# Fitting a helical minibinder to an acid-rimmed sheet

How do you cover a greasy surface that has charges all around it? That is the problem posed by our target, a DUF1292 domain-containing protein. Its strands display hydrophobic side chains, while the neighboring loops are rich in aspartate and glutamate.

Here is the target: MQITTASLIVNPCDDEYDDMALLCCHSEDGELFSLTRFPDENEVEITIRDDKTHTVSSLKVTFSAERLLVEIDPADGNELDGHKVFEIHHSTSADELRDVEETLQIILENVGTYVSEIA

And here is our 84-residue starting binder: LSERLKELLGELLENPPSEKAEEIAREMAEELDTVEEYEEMQAEVARVKRKHGISEEVIEEVLRMLLREFPQSQAMKRRRGENQ

The two are predicted to dock like this:
């Protein structure tokens, strides 16, 4: 699944939402993609278009200045339109890349693998 | 769109102080039950912008607040068992 977005929106902790960590974006065509993590759980929730939502207990996320790559187990992909790879092409401001990276590390803590390609 | 959502949008587009704006956006996100309703809200924002000549900066901020609040509201509803 491939998405193009102007910017990744992050929130490392929201005390109005049980300290949830969020990464989300909106495609040019209006498609939603989000990752949410409640810190007291050992799963990440993925939401895509058409209200398709599934929680995964393992994922790999690779982040660079131009791309966010999310890889899940094929079995989890069955619940997300058969997609096991989500490639998000983004133009997030250089000033915000560290905030995105910090939020991803929080989202993936004890659940996933984070790979930084930020130079 | 519900009459409540249209009322809240009108209040948010008046560019209230940031704390109030966040409260309004959170209430709007709570009133939205589906991604389809969220997308209808985005279309309504664009329509009101054109009709009333609202600045691009205000519109972009409103849309950013809604994009941030909506996924969190939906995840919280699922956690509470409200969006079964």
């Amino acid at each position: 699944m491939q998405i193009t977005t102007a910017s990744l929106i992050v929130n490392p902790c929201d005390d109005e939402y049980d300290d949830m960590a969020l990464l989300c974006c909106h495609s040019e065509d209006g498609e939603l993609f989000s990752l949410t993590r409640f810190p007291d759980e050992n799963e990440v929730e993925i939401t895509i278009r058409d209200d398709k939502t599934h929680t995964v207990s393992s994922l790999k996320v690779t982040f660079s200045a131009e791309r966010l790559l999310v890889e899940i187990d094929p079995a989890d992909g069955n619940e997300l339109d058969g997609h096991k790879v989500f490639e998000i092409h983004h133009s997030t401001s250089a000033d915000e890349l560290r905030d995105v990276e910090e939020t991803l590390q929080i989202i993936l803590e004890n659940v996933g693998t984070y790979v930084s390609e930020i130079a | 769109l519900s009459e409540r959502l249209k009322e809240l949008l009108g209040e948010l587009l008046e560019n209230p102080p940031s704390e109030k704006a966040e409260e309004i956006a959170r209430e709007m996100a709570e009133e939205l039950d589906t991604v389809e309703e969220y997308e209808e809200m985005q279309a309504e924002v664009a329509r009101v912008k054109r009709k009333h000549g609202i600045s691009e900066e205000v519109i972009e901020e409103v849309l950013r607040m809604l994009l941030r609040e909506f996924p969190q509201s939906q995840a919280m509803k699922r956690r509470r068992g409200e969006n079964q």

The binder makes most of its contacts through helix 4. Every structure and binding change we discuss comes from a computational model, not from measurement. Each mutant is built on the best design so far, the incumbent, and compared with it.

## E69D

We first model E69D, and it appears to leave binding unaffected. The binder's Glu69, in helix 4, hydrogen-bonds to target Tyr17. The shorter aspartate loses that bond and sits near the like charge of target Asp14. Binder Glu30 picks up the tyrosine and Arg26 gains salt bridges, which may compensate. We keep the incumbent.

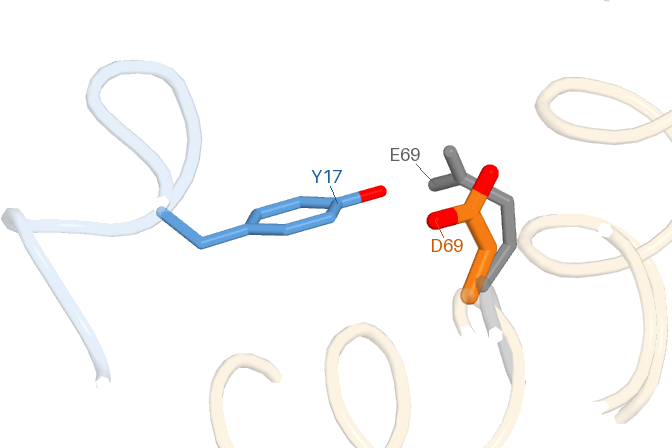
E69D beside target Tyr17, with the old side chain gray, the new one orange and target residues blue. Only one of the repeated predictions is pictured each time, with dashes for its possible hydrogen bonds; some don't hold up in repeat predictions, and the text doesn't count them.

## S73E + R78E

S73E + R78E is predicted to make the binder bind far worse, with no reliable placement on the target. Binder Ser73 only grazes target Tyr17, but Arg78 pairs with target Glu45 and hydrogen-bonds to Thr47. Reversing that charge while adding another acid plausibly repels this acidic surface.

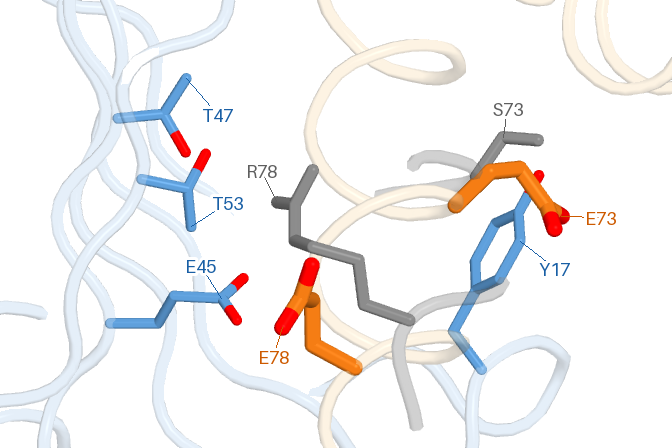
S73E + R78E laid onto the incumbent's pose, with target Tyr17, Glu45, Thr47 and Thr53.

## Q72I + M76L

Q72I + M76L is likely a setback. Binder Gln72 lies against target Tyr17, Met20 and Leu22 and hydrogen-bonds to Asn11 and Asp14. Isoleucine keeps only the hydrophobic neighbors, while Leu76 retains methionine's partners. The lost reach at 72 may matter, but we cannot separate the substitutions.

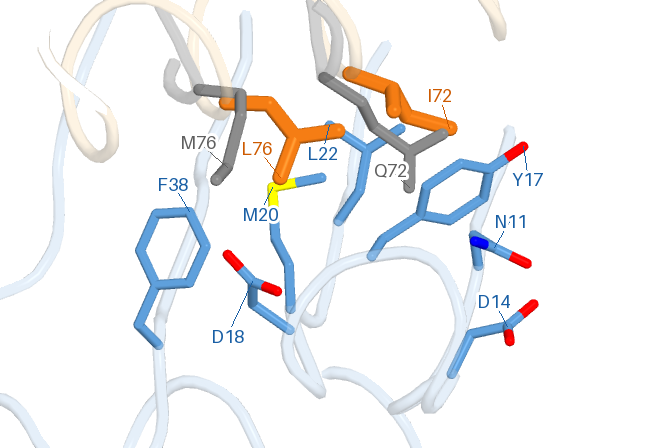
Q72I + M76L among target Asn11, Asp14, Tyr17, Met20, Leu22 and Phe38.

## Q72L + S73R

Next comes Q72L + S73R, and predicted affinity worsens. The binder's Leu72 still touches target Asp14 but cannot form glutamine's hydrogen bonds, and Arg73 settles against target Tyr17. As in the previous mutant, binder Arg26 stops resting against target Glu16 and Tyr17, so the cost may extend beyond the substituted positions.

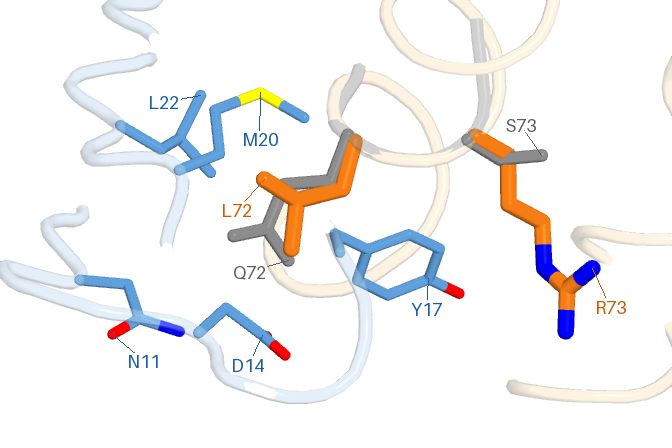
Q72L + S73R near target Asn11, Asp14, Tyr17, Met20 and Leu22.

## Q42M + V48I

Once Q42M + V48I enters helix 3, the modeled interaction weakens sharply and no dependable complex emerges. Methionine cannot reproduce binder Gln42's hydrogen bond to target His26, and Val48 has no consistent target contact to lose. The contacts alone do not explain so large a drop.

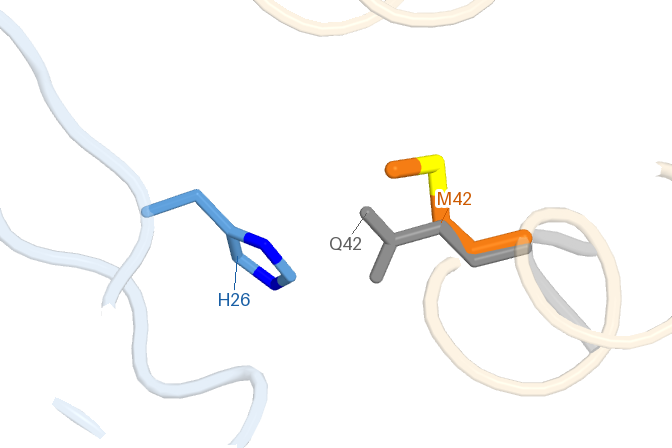
Q42M laid onto the incumbent's pose, beside target His26.

## E69I + A75W

Now we model E69I + A75W, which appears to impair binding severely, leaving the binder's position uncertain. Isoleucine forfeits the hydrogen bond to target Tyr17, a loss tolerated in E69D. I suspect the tryptophan more: binder Ala75 nestles against target Met20, Thr36 and Phe38, where an indole may not fit.

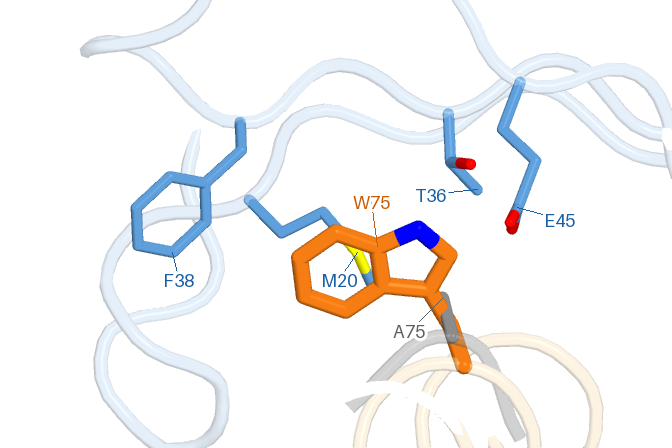
A75W with target Met20, Thr36, Phe38 and Glu45.

## E39Y + R79Q

E39Y + R79Q makes for much poorer predicted binding, again without a trustworthy arrangement. Binder Glu39 just brushes target Gly30, whereas Arg79 forms salt bridges with target Asp18, Asp40 and Glu41. Neutral glutamine cannot replace those, though the bulky tyrosine could also be responsible.

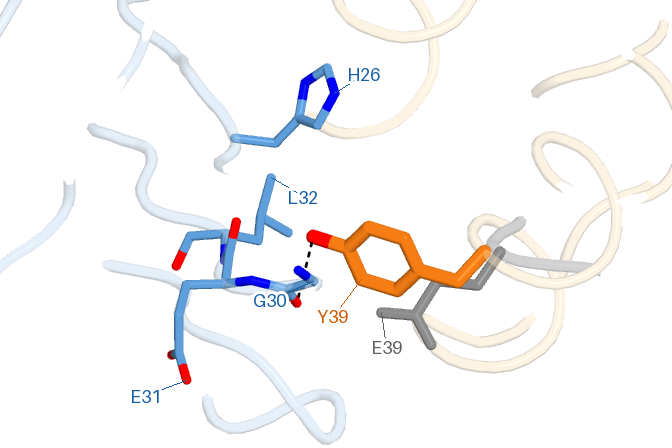
E39Y near target His26, Gly30, Glu31 and Leu32.

## P71T + Q72M

P71T + Q72M is likely an improvement. The binder's Pro71 touches target Cys24, and threonine extends that contact to Leu22. Met72 gives up glutamine's hydrogen bonds but still lies along target Asp14, Tyr17, Met20 and Leu22.

Why might this differ from isoleucine or leucine at 72? An unbranched, flexible chain may follow the surface better, and removing a proline may relax the helix. Either could contribute, and the pair becomes our incumbent.

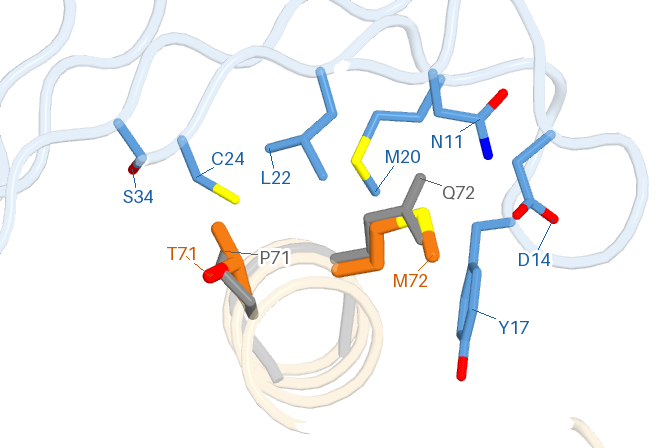
P71T + Q72M with target Asp14, Tyr17, Met20, Leu22 and Cys24.

## E36A + A75F

With E36A + A75F, expected affinity falls. Removing binder Glu36 relieves a like-charge approach to target Asp50 and Asp51, and Phe75 touches more of the target than alanine, including Arg37 and Glu45. Yet binder Thr71 loses target Leu22, and Arg79 loses its bridges to Asp18 and Asp40. The ring may be wedging the helix away.

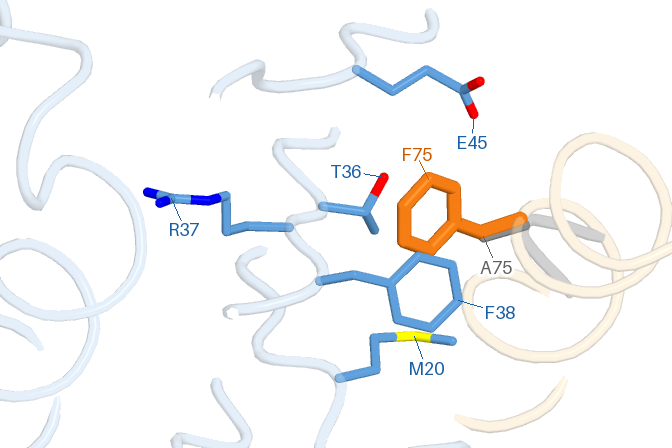
A75F against target Met20, Thr36, Arg37, Phe38 and Glu45.

## Q74K + R79H

Once Q74K + R79H is introduced, the predicted interaction holds about steady. The binder's His79 stays against target Phe38 and hydrogen-bonds to Glu41, but arginine's salt bridges are gone. Lys74 turns a glancing contact with target Asp51 into a salt bridge, perhaps offsetting the loss. The incumbent stays.

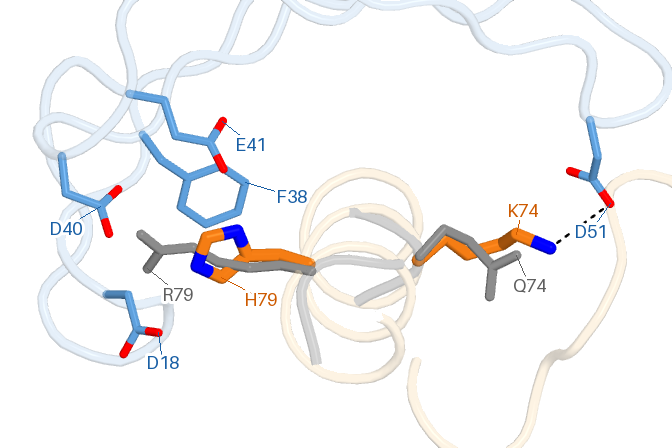
Q74K + R79H with target Asp18, Phe38, Asp40, Glu41 and Asp51.

## R64Y + M76I

Our next model is R64Y + M76I, and binding appears essentially unchanged. The binder's Tyr64 keeps arginine's contact with target Ile9 and adds Ser7. Ile76, like methionine, meets target Tyr17, Asp18 and Phe38. Both positions seem to accept other nonpolar surfaces, but neither substitution is carried forward.

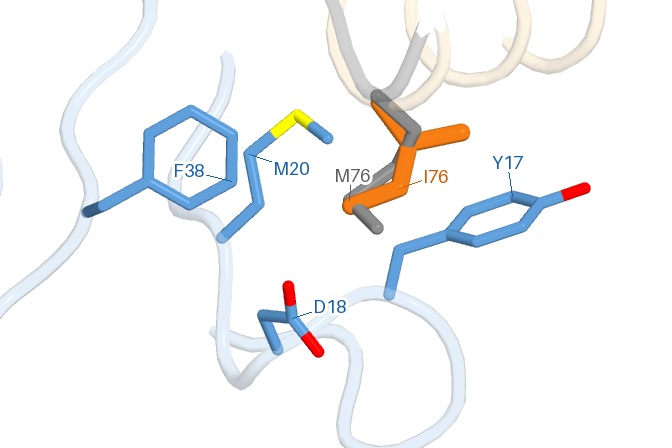
M76I beside target Tyr17, Asp18, Met20 and Phe38.

## R68I + R79Y

R68I + R79Y leaves the binder predicted to bind worse. Its Ile68 preserves arginine's contact with target Ile9. Tyr79 covers target Phe38 and hydrogen-bonds to Asp40, but forms no salt bridges. Two positive charges disappear with no new lysine to compensate, a plausible cost against this target.

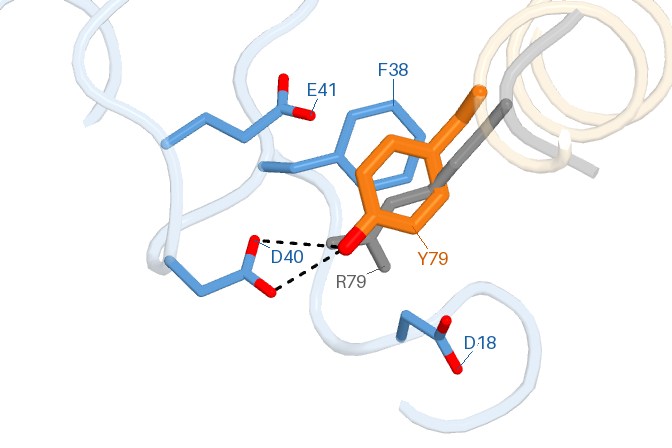
R79Y among target Asp18, Phe38, Asp40 and Glu41.

## L67V

L67V is likely a gain. The binder's Leu67 presses against target Cys24, Cys25 and His26, while valine only skims Ile9, Cys24 and Leu32. Elsewhere, binder Phe70 gains contact with target Leu32, Met72 with Asn11, and Arg26 with Glu16 through a salt bridge. The smaller side chain may let its neighbors seat better. This is the new incumbent.

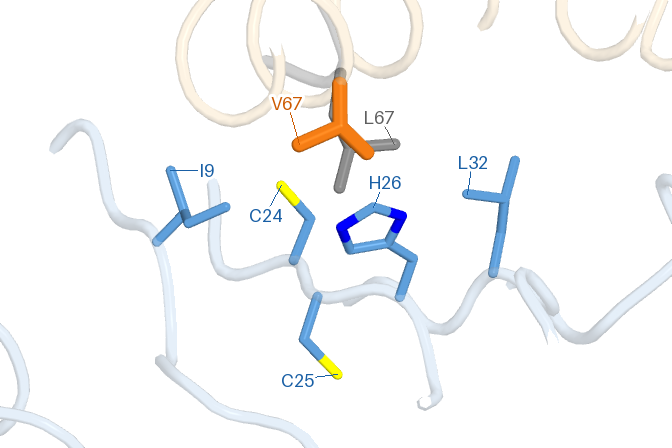
L67V with target Ile9, Cys24, Cys25, His26 and Leu32.

## L1P + Q42L

For L1P + Q42L, computed affinity improves. Binder position 1 makes no lasting target contact either way. Leu42 trades the hydrogen bond to target His26 for a faint touch, while binder Tyr38 comes to rest on target Leu32. That bond thus looks dispensable here, though we cannot credit either substitution alone. We carry both forward.

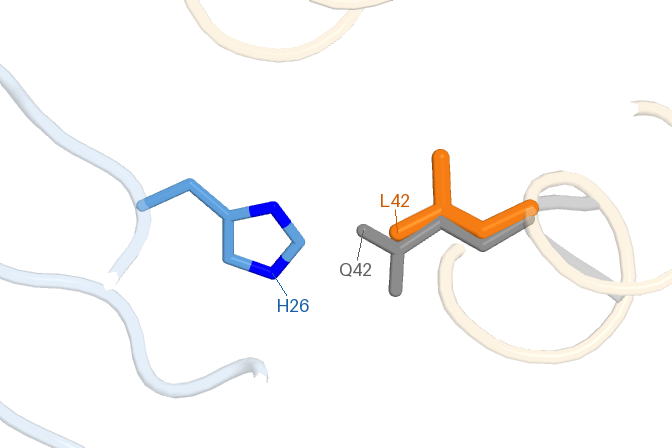
Q42L beside target His26.

## L63T

Once L63T is introduced, the modeled interaction remains much the same. Neither side chain at this helix 4 position steadily touches the target. Binder Val67 gains contact with target Ile9, without evident benefit, so we keep leucine.

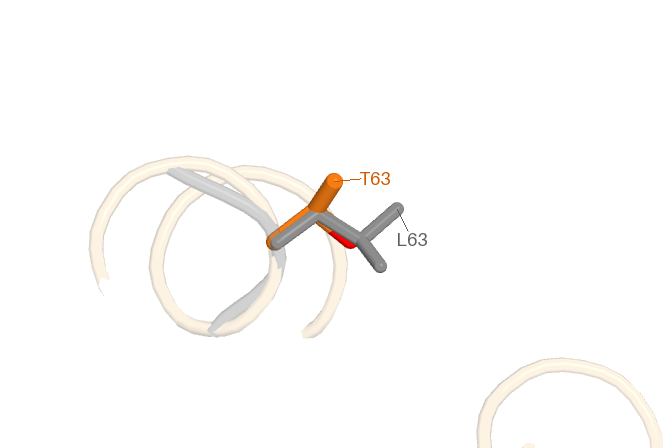
L63T, with no target residue close enough to draw.

## E14A

We model E14A, and it appears to make no difference to binding. Binder position 14, in helix 1, stays clear of the target with either side chain, which probably explains why. The incumbent stands.

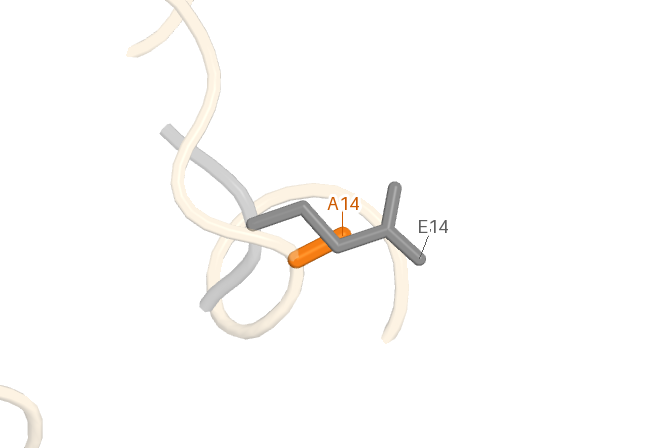
E14A, with no target residue near enough to show.

## What this target asks for

Our best design carries L1P + Q42L + L67V + P71T + Q72M. Its interface is confidently modeled, and it is predicted to bind far better than the starting binder.

Here is its sequence: PSERLKELLGELLENPPSEKAEEIAREMAEELDTVEEYEEMLAEVARVKRKHGISEEVIEEVLRMLVREFTMSQAMKRRRGENQ

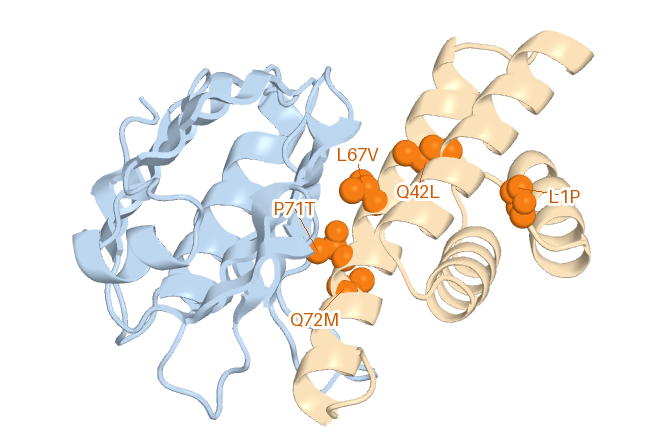
The final complex, with the target pale blue, the binder pale orange and side chains differing from the start as orange spheres.

The predictions favor a closely seated helix 4. That means compact side chains at binder positions 67, 71 and 75: valine near target His26, threonine over Leu22 and Cys24, and alanine against Met20 and Thr36. They favor flexible methionine at 72, along target Tyr17, Met20 and Leu22, and a hydrophobic residue at 76 beside Phe38. Binder Tyr38 and Phe70 cover target Leu32.

Around that core, they favor positive charge: binder Arg78 facing target Glu45, Arg79 facing Asp18, Asp40 and Glu41, and Arg26 facing Asp14 and Glu16. The cautions all come from paired substitutions, but the models argue against aromatic bulk at 75, branched side chains at 72, acids at 73 and 78, and removing the charge at 79 without supplying one nearby.